Side-chain replacements in a minibinder for a Bacteroidales GIY-YIG domain-containing protein

The starting design was a helical minibinder of 91 residues, modelled against a GIY-YIG domain-containing protein from Bacteroidales.

Target sequence: MKFNTIDDLKASGFEGFIPVAQLQTDSTAIPRTAGVYMVVYTGENIPEFLPCGTGGFFKGKDPNVSITELETNWVKNTCVVYIGKAGTTLRKRLNQYLKFGNRQNIGHWGGRYIWQIKNSGNLLLCWKPTPDEDPETVETALIARFKEQRGGHRPFANLKD

Starting design: SWLALYESLPNDQDDDILNHFATVTAGDGEPDPSRTERKLIQALRDPEAGARFAREQARQARAAGREEDARLFEQAERIFRKLVRLRRAAQ

Folding the sequences together gives this model.
């Protein structure tokens, strides 16, 4: 599987590709199945980062990190900025992610770096149902393939554990 | 199935409460999404055990003066007990 373009992701069975801002308003396009999902950045160059993004303060913890850390962690030559999974359903899990990214104090810290991208509402979400597979196993394999193609680097917002 | 029962909860706030509960009880330090989800699914598969765990966590939080955590854990216990009732009704 390649991670260079939206067409690469579609060829691997990912669907949706709907802006974050649209899904924050209406998430009904997101399936009610277990699966994996990706956050997609369509810009040609490294994005502008905000010192304070739109991520929530879960239990009072500040989700923001320095712009230097964000710039250092950026992975070039890929549209994929985050890979995640849902062992319940994609709709339930992504609703929590979208609420966290809209300043709600929800416990979805995974992928928090995306919320410091300027105009993060323009990022795309896409998903792949895995009704017959363990979503964690699928996510692990996707991250391993990404690292293999990117010199051992995880996607931008996939922090070390 | 546990997933069908979980999907049958009528209140979207119940999802947020259970996610919050799983996140707070998953361990110290930065929240780990995988550990959080595994704990949540484990409790959803056995909601009687989930209810007992939530009740004990509420007791410990109150003894430690952590009142907000205690209220969250009591809410989680009530949701797990609702799931037990729904499972019994479906049998």
């Amino acid at each position: 599987m390649k991670f260079n373009t939206i067409d690469d992701l579609k060829a691997s069975g990912f669907e949706g590709f709907i802006p974050v801002a649209q899904l924050q308003t209406d998430s009904t396009a997101i399936p009610r199945t277990a699966g994996v999902y990706m956050v997609v950045y369509t810009g040609e160059n490294i994005p502008e980062f905000l010192p304070c993004g739109t991520g929530g303060f879960f239990k009072g913890k500040d989700p923001n990190v320095s712009i230097t850390e964000l710039e250092t962690n950026w992975v070039k030559n890929t549209c994929v900025v985050y890979i995640g999974k849902a062992g319940t359903t994609l709709r339930k899990r992504l609703n929590q992610y979208l609420k966290f990214g809209n300043r709600q104090n929800i416990g979805h810290w995974g992928g928090r770096y995306i919320w410091q991208i300027k105009n993060s509402g323009n990022l795309l979400l896409c998903w792949k149902p895995t009704p017959d597979e363990d979503p964690e196993t699928v996510e692990t394999a996707l991250i391993a393939r990404f690292k293999e193609q990117r010199g051992g680097h995880r996607p931008f917002a996939n922090l070390k554990d | 199935s546990w997933l069908a029962l979980y999907e049958s909860l009528p209140n979207d706030q119940d999802d947020d409460i259970l996610n919050h509960f799983a996140t707070v009880t998953a361990g110290d330090g930065e929240p780990d999404p995988s550990r959080t989800e595994r704990k949540l699914i484990q409790a959803l598969r056995d909601p009687e055990a989930g209810a007992r765990f939530a009740r004990e966590q509420a007791r410990q939080a109150r003894a430690a003066g952590r009142e907000e955590d205690a209220r969250l854990f009591e809410q989680a216990e009530r949701i797990f007990r609702k799931l037990v009732r729904l499972r019994r009704a479906a049998q």

The binder lay across a surface rich in lysine and arginine. Its first helix rested on target T88, T89 and K92, its second reached Q96, K99, F58 and G107, and its third ran past K85, A86 and G87. All structures and binding outcomes described here were computed, and none was measured. Each round tested one replacement in the best design so far, termed the reference.

Round 1. L3H was predicted to bind more weakly than the reference. In helix 1, the leucine had packed on target T88, whereas histidine hydrogen-bonded to the backbone of G87 and T88. Binder E7 gained contacts with target R32 and T89 but lost its salt bridge to K92. The new polar contacts apparently did not make up for what leucine provided.

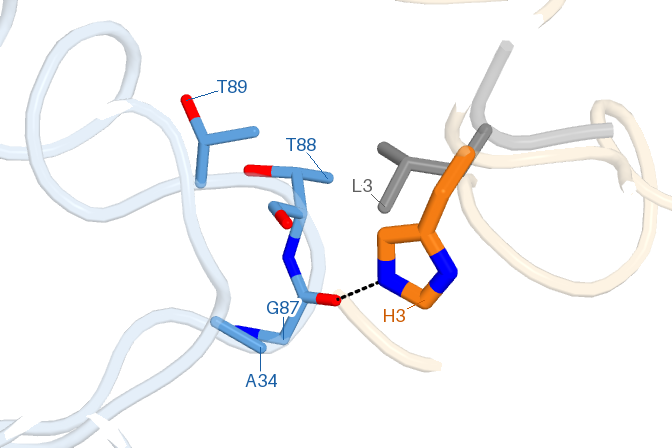
L3H beside target G87, T88 and T89, with the old side chain gray, the new one orange and target residues blue. Each close-up shows one of several predicted models, with close polar atoms joined by dashes; the text counts only contacts that most of the models share.

Round 2. For E37W, binding was expected to be far weaker. The glutamate, in helix 3, had formed a salt bridge with target K85, packed on A86 and G87, and hydrogen-bonded to the G87 backbone. The variant had no reliable placement, plausibly because tryptophan lacks the charge that suited this site.

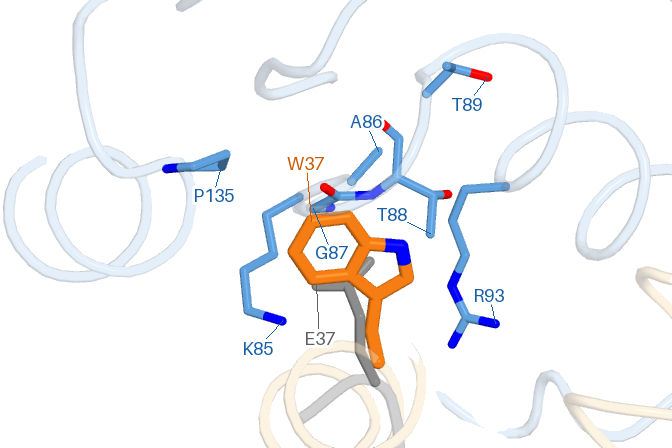
E37W laid onto the earlier pose, near target K85, A86 and G87.

Round 3. In the computational screen, D15L weakened binding greatly. The aspartate in helix 2 had lain against target K92 and paired with its charge. Leucine cannot form that salt bridge, which may explain why no dependable complex emerged.

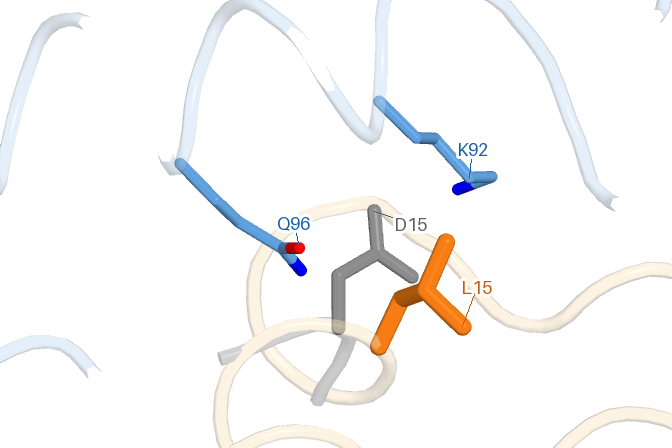
D15L laid onto the earlier pose, near target K92 and Q96.

Round 4. Predicted binding strength for E37M was far below that of the reference, and the binder's position became uncertain. Methionine is flexible and much closer to glutamate in size, so tryptophan's bulk seemed an insufficient explanation for round 2. Both replacements removed the carboxylate facing target K85.

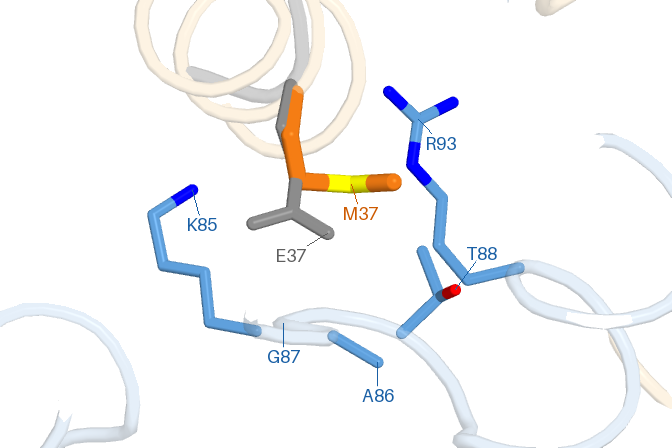
E37M laid onto the earlier pose, near target K85, A86 and G87.

Round 5. H20F was expected to bind much more weakly. The histidine in helix 2 had packed on target F58, and the variant could not be placed with confidence. Phenylalanine ordinarily suits an aromatic neighbour, so the contacts did not explain this result.

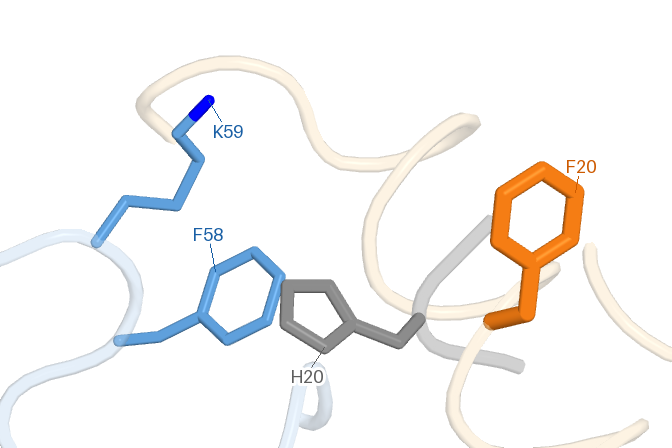
H20F laid onto the earlier pose, near target F58 and K59.

Round 6. D15P was predicted to weaken binding sharply, leaving no credible pose. Proline can disturb a helix, but leucine had also fared badly here. The simpler inference was that both lost the charge pairing with target K92.

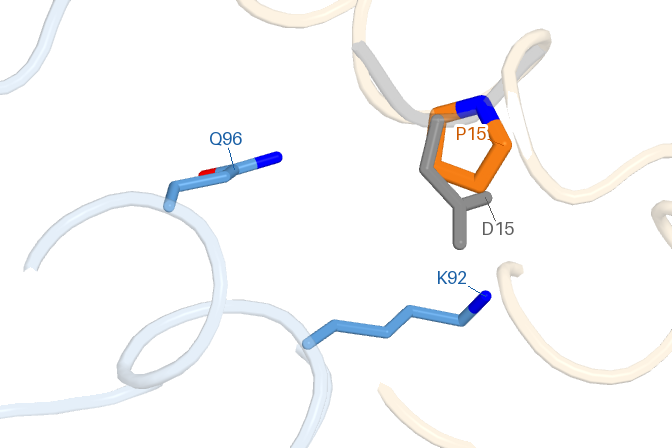
D15P laid onto the earlier pose, near target K92 and Q96.

Round 7. Modelled binding for Y6R fell far below the reference. The tyrosine in helix 1 had packed on target T88 and K92, and with arginine the arrangement was unresolved. Exchanging a broad ring for a positive charge beside a lysine probably cost packing and added repulsion.

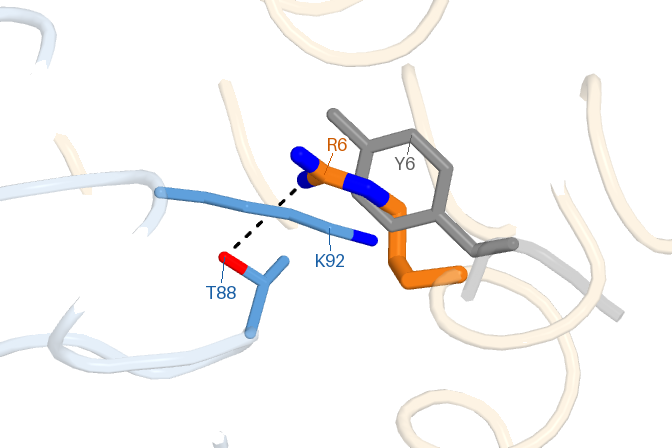
Y6R near target T88 and K92.

Round 8. For L44F, much weaker binding was expected, with no trustworthy pose. This helix 3 leucine had only grazed target T88, so lost contacts offered little explanation. The larger ring may have crowded the interface or the binder's own helices.

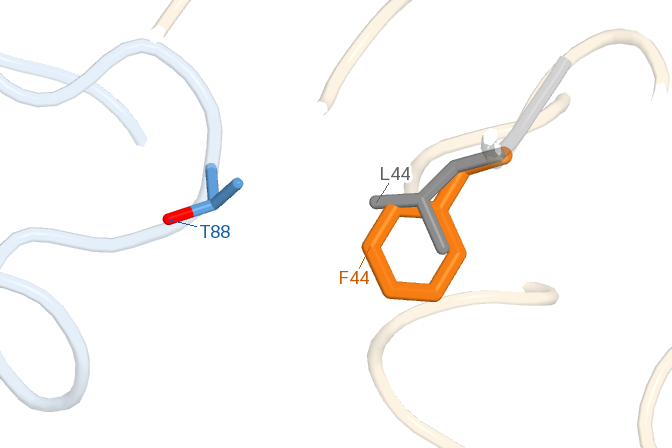
L44F laid onto the earlier pose, near target T88.

Round 9. The screen predicted that D69Y would weaken binding. The aspartate in helix 5 had formed a salt bridge with target K59, which tyrosine scarcely reached. Binder T23 and G27 gained backbone hydrogen bonds to K59, and E30 packed on target W109, but these evidently did not offset the lost charge pair.

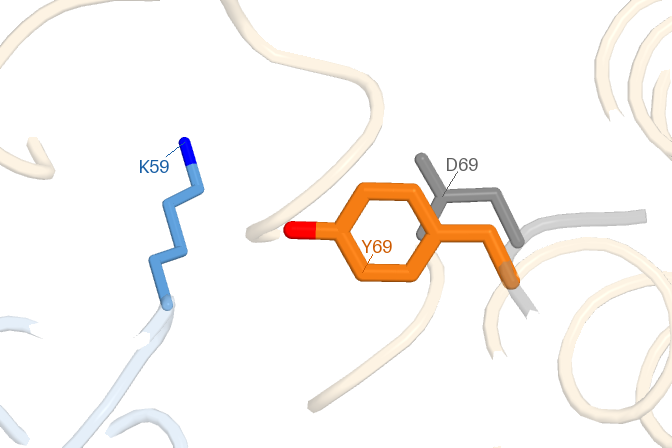
D69Y beside target K59.

Round 10. Computed binding for E37Q was far weaker than for the reference, and again no pose was convincing. Glutamine retains glutamate's shape and can hydrogen-bond, but is neutral. Together with rounds 2 and 4, this pointed to the negative charge opposite target K85 as the important property.

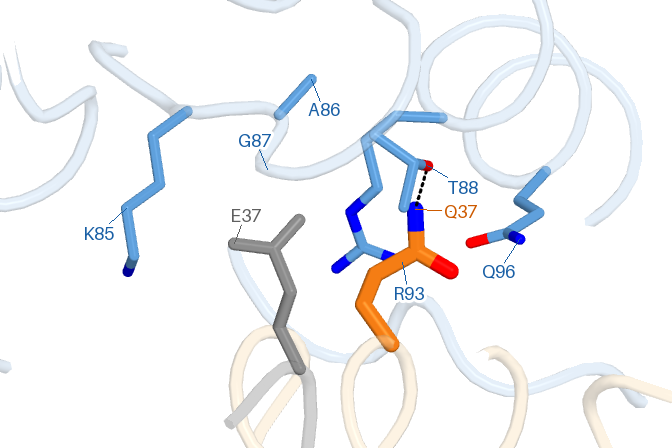
E37Q near target K85, A86, G87 and T88.

Round 11. E7Y was expected to bind far more weakly. The glutamate in helix 1 had formed salt bridges with target R32 and K92 and packed on T89 and K92. The variant found no assured placement, suggesting that a large neutral ring was ill suited to this basic patch.

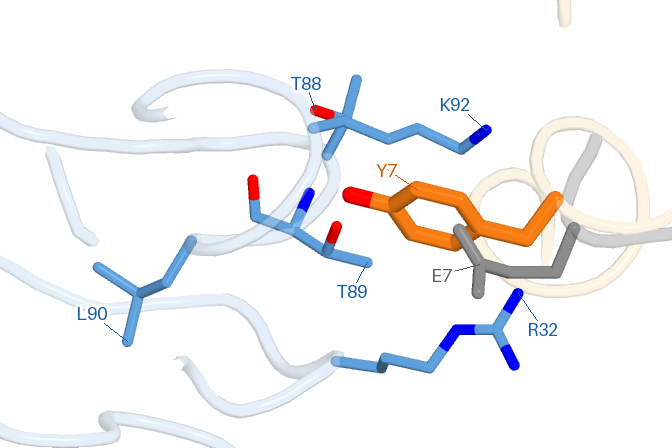
E7Y laid onto the earlier pose, near target R32, T89 and K92.

Round 12. E7D was predicted to leave binding about unchanged and was not retained. Aspartate gave up the contacts with target T89 and K92 but kept the R32 salt bridge, adding packing and a backbone hydrogen bond there. Binder D15 also gained a backbone hydrogen bond with target Q96. Charge seemed to matter more than length at position 7.

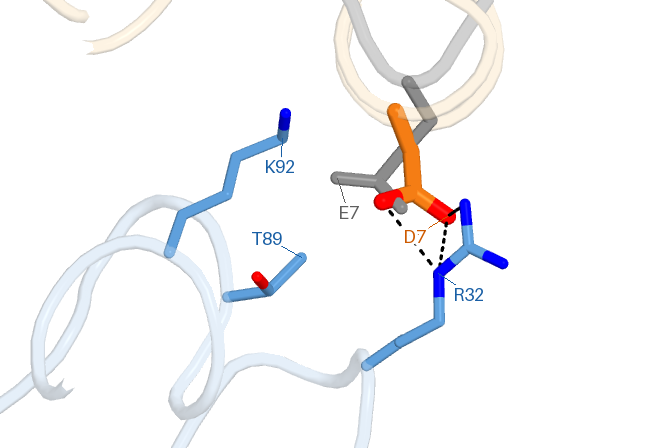
E7D near target R32, T89 and K92.

Round 13. Predicted binding strength for I41A was far lower, and the complex was poorly defined. The isoleucine in helix 3 had packed on target G87. Glycine leaves its backbone exposed for a partner to cover, and alanine was probably too short to do so.

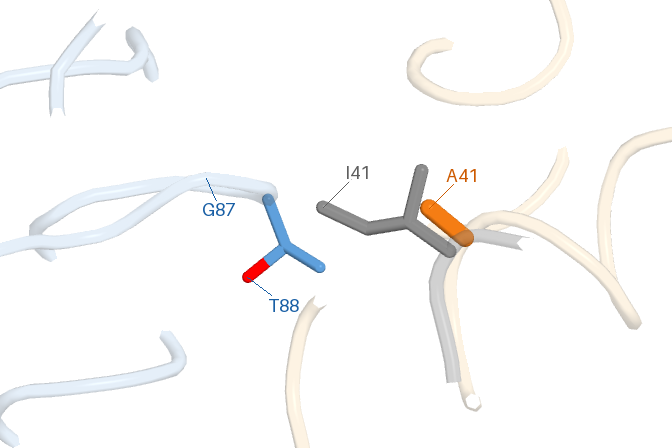
I41A near target G87 and T88.

Round 14. For L18W, binding was expected to be far stronger, and this variant became the reference. The leucine in helix 2 had made no steady target contact. Tryptophan packed on target R93, Q96 and G107 and hydrogen-bonded to the G107 backbone, probably benefiting from a wide ring that also carries an NH donor. The pose shifted as well. Target K92 gained contacts with binder L9 and D14, while losing its salt bridge with E7 and its packing with D15, and binder L3 no longer packed on target T88.

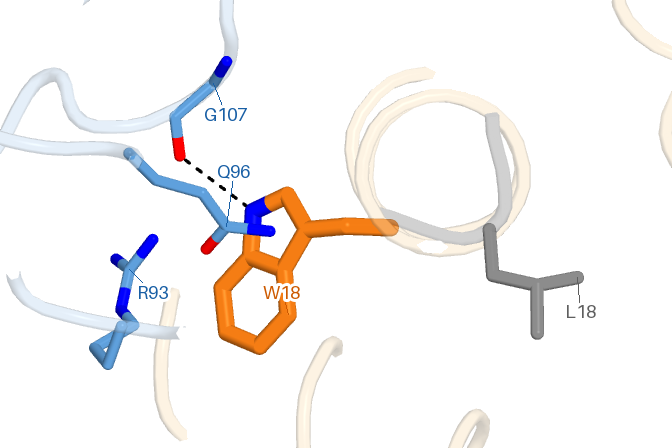
L18W among target R93, Q96 and G107.

Round 15. L3N was predicted to weaken binding greatly, leaving the pose in doubt. Binder L3 now only brushed target T88 and T89, so its contacts did not account for so large a loss. Both polar replacements here had fared worse than leucine, which may have supported helix 1 itself.

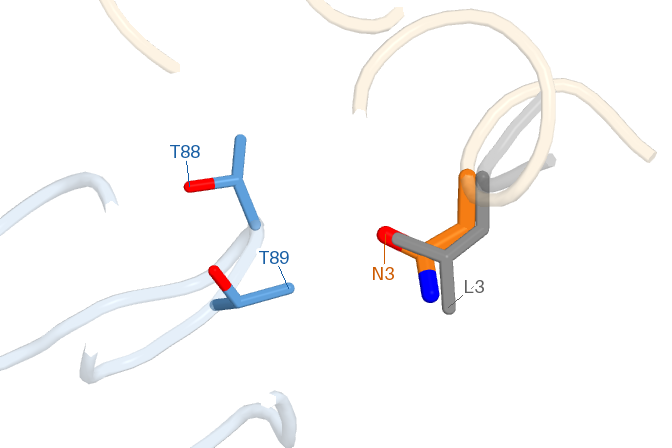
L3N laid onto the earlier pose, near target T88 and T89.

Round 16. Modelled binding for P33D exceeded that of the reference, and the replacement was kept alongside L18W. The proline in helix 3 had made only glancing contact with target K85 and R93. Aspartate formed a salt bridge with R93, packed on H108 and W109, and hydrogen-bonded to the backbone of W109 and G110. A short carboxylate is well suited to accepting bonds from a loop's backbone NH groups. Binder L3 also regained its packing on target T88.

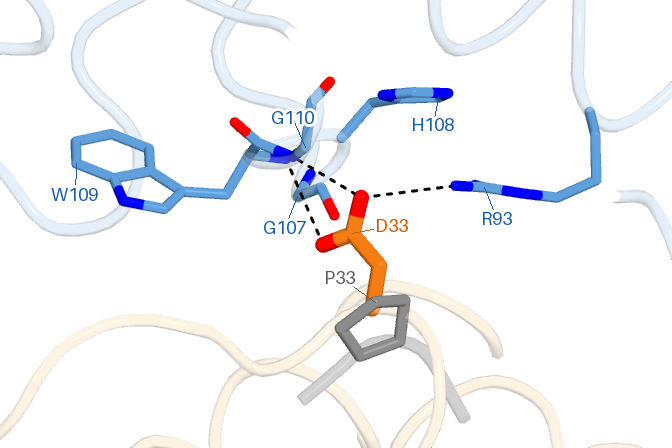
P33D beside target R93, H108, W109 and G110.

Round 17. H20F, tested in the new reference, was expected to bind about equally well and was not kept. Neither histidine nor phenylalanine held a steady target contact, although binder D15 gained a hydrogen bond to target Q96. The contrast with round 5 suggested that the cost of this replacement depended on the surrounding design and its pose.

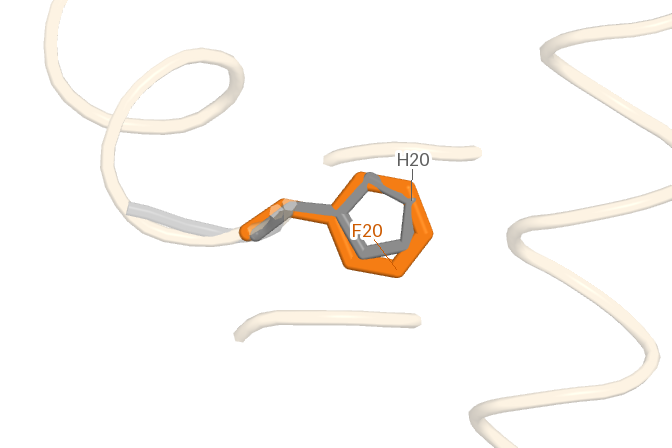
H20F, with no target residue close enough to be drawn.

Round 18. In the screen, N11D was predicted to strengthen binding, and it was retained. The asparagine in helix 2 had hardly reached target K99, whereas aspartate formed a salt bridge with K92. Binder D14 lost its own bridge to that lysine and, with D15, hydrogen-bonded to target Q96. Binder D33 exchanged its R93 salt bridge for a hydrogen bond to H108, and L3 lost its packing on T88. The benefit may therefore have come from rearranged polar contacts as well as the added charge.

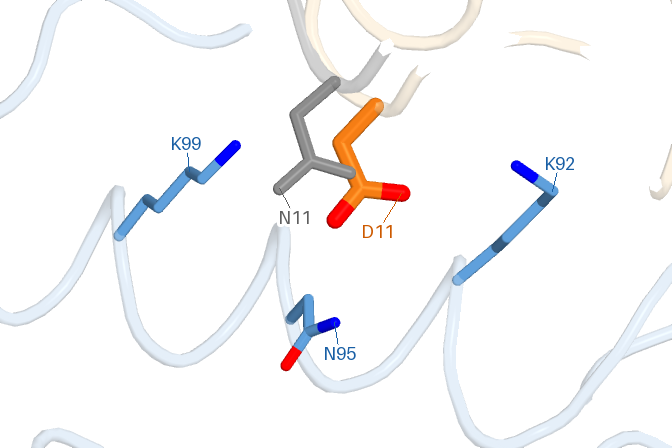
N11D near target K92, N95 and K99.

The best design overall carried L18W+P33D+N11D. It had a confidently modelled interface and was predicted to bind far more strongly than the starting design.

Final design: SWLALYESLPDDQDDDIWNHFATVTAGDGEPDDSRTERKLIQALRDPEAGARFAREQARQARAAGREEDARLFEQAERIFRKLVRLRRAAQ

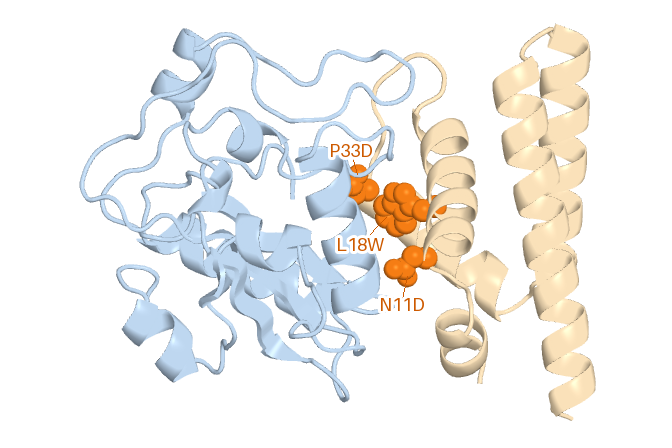
The final complex, with the target pale blue, the binder pale orange and the side chains that differ from the start as orange spheres.

The predictions favored a binder that met this basic surface with well-placed acids: E37 opposite target K85, D11 at K92, D69 at K59, and D33 against the H108–G110 loop. Acids were also preferred at binder positions 7 and 15, although these were tested only before the pose shifted. In the final model, D15 paired with target K99 and E7 only packed on T89.

Packing was best supplied by a tryptophan at binder position 18, against target R93, Q96 and G107, together with Y6 on T88 and K92 and a side chain as substantial as I41 over G87. The predictions argued against neutralizing the interface acids, even with a close analogue such as glutamine at position 37. They also disfavored arginine at position 6, alanine at 41, phenylalanine at 44 and polar residues in place of L3, even though the leucines at 3 and 44 made little contact with the target.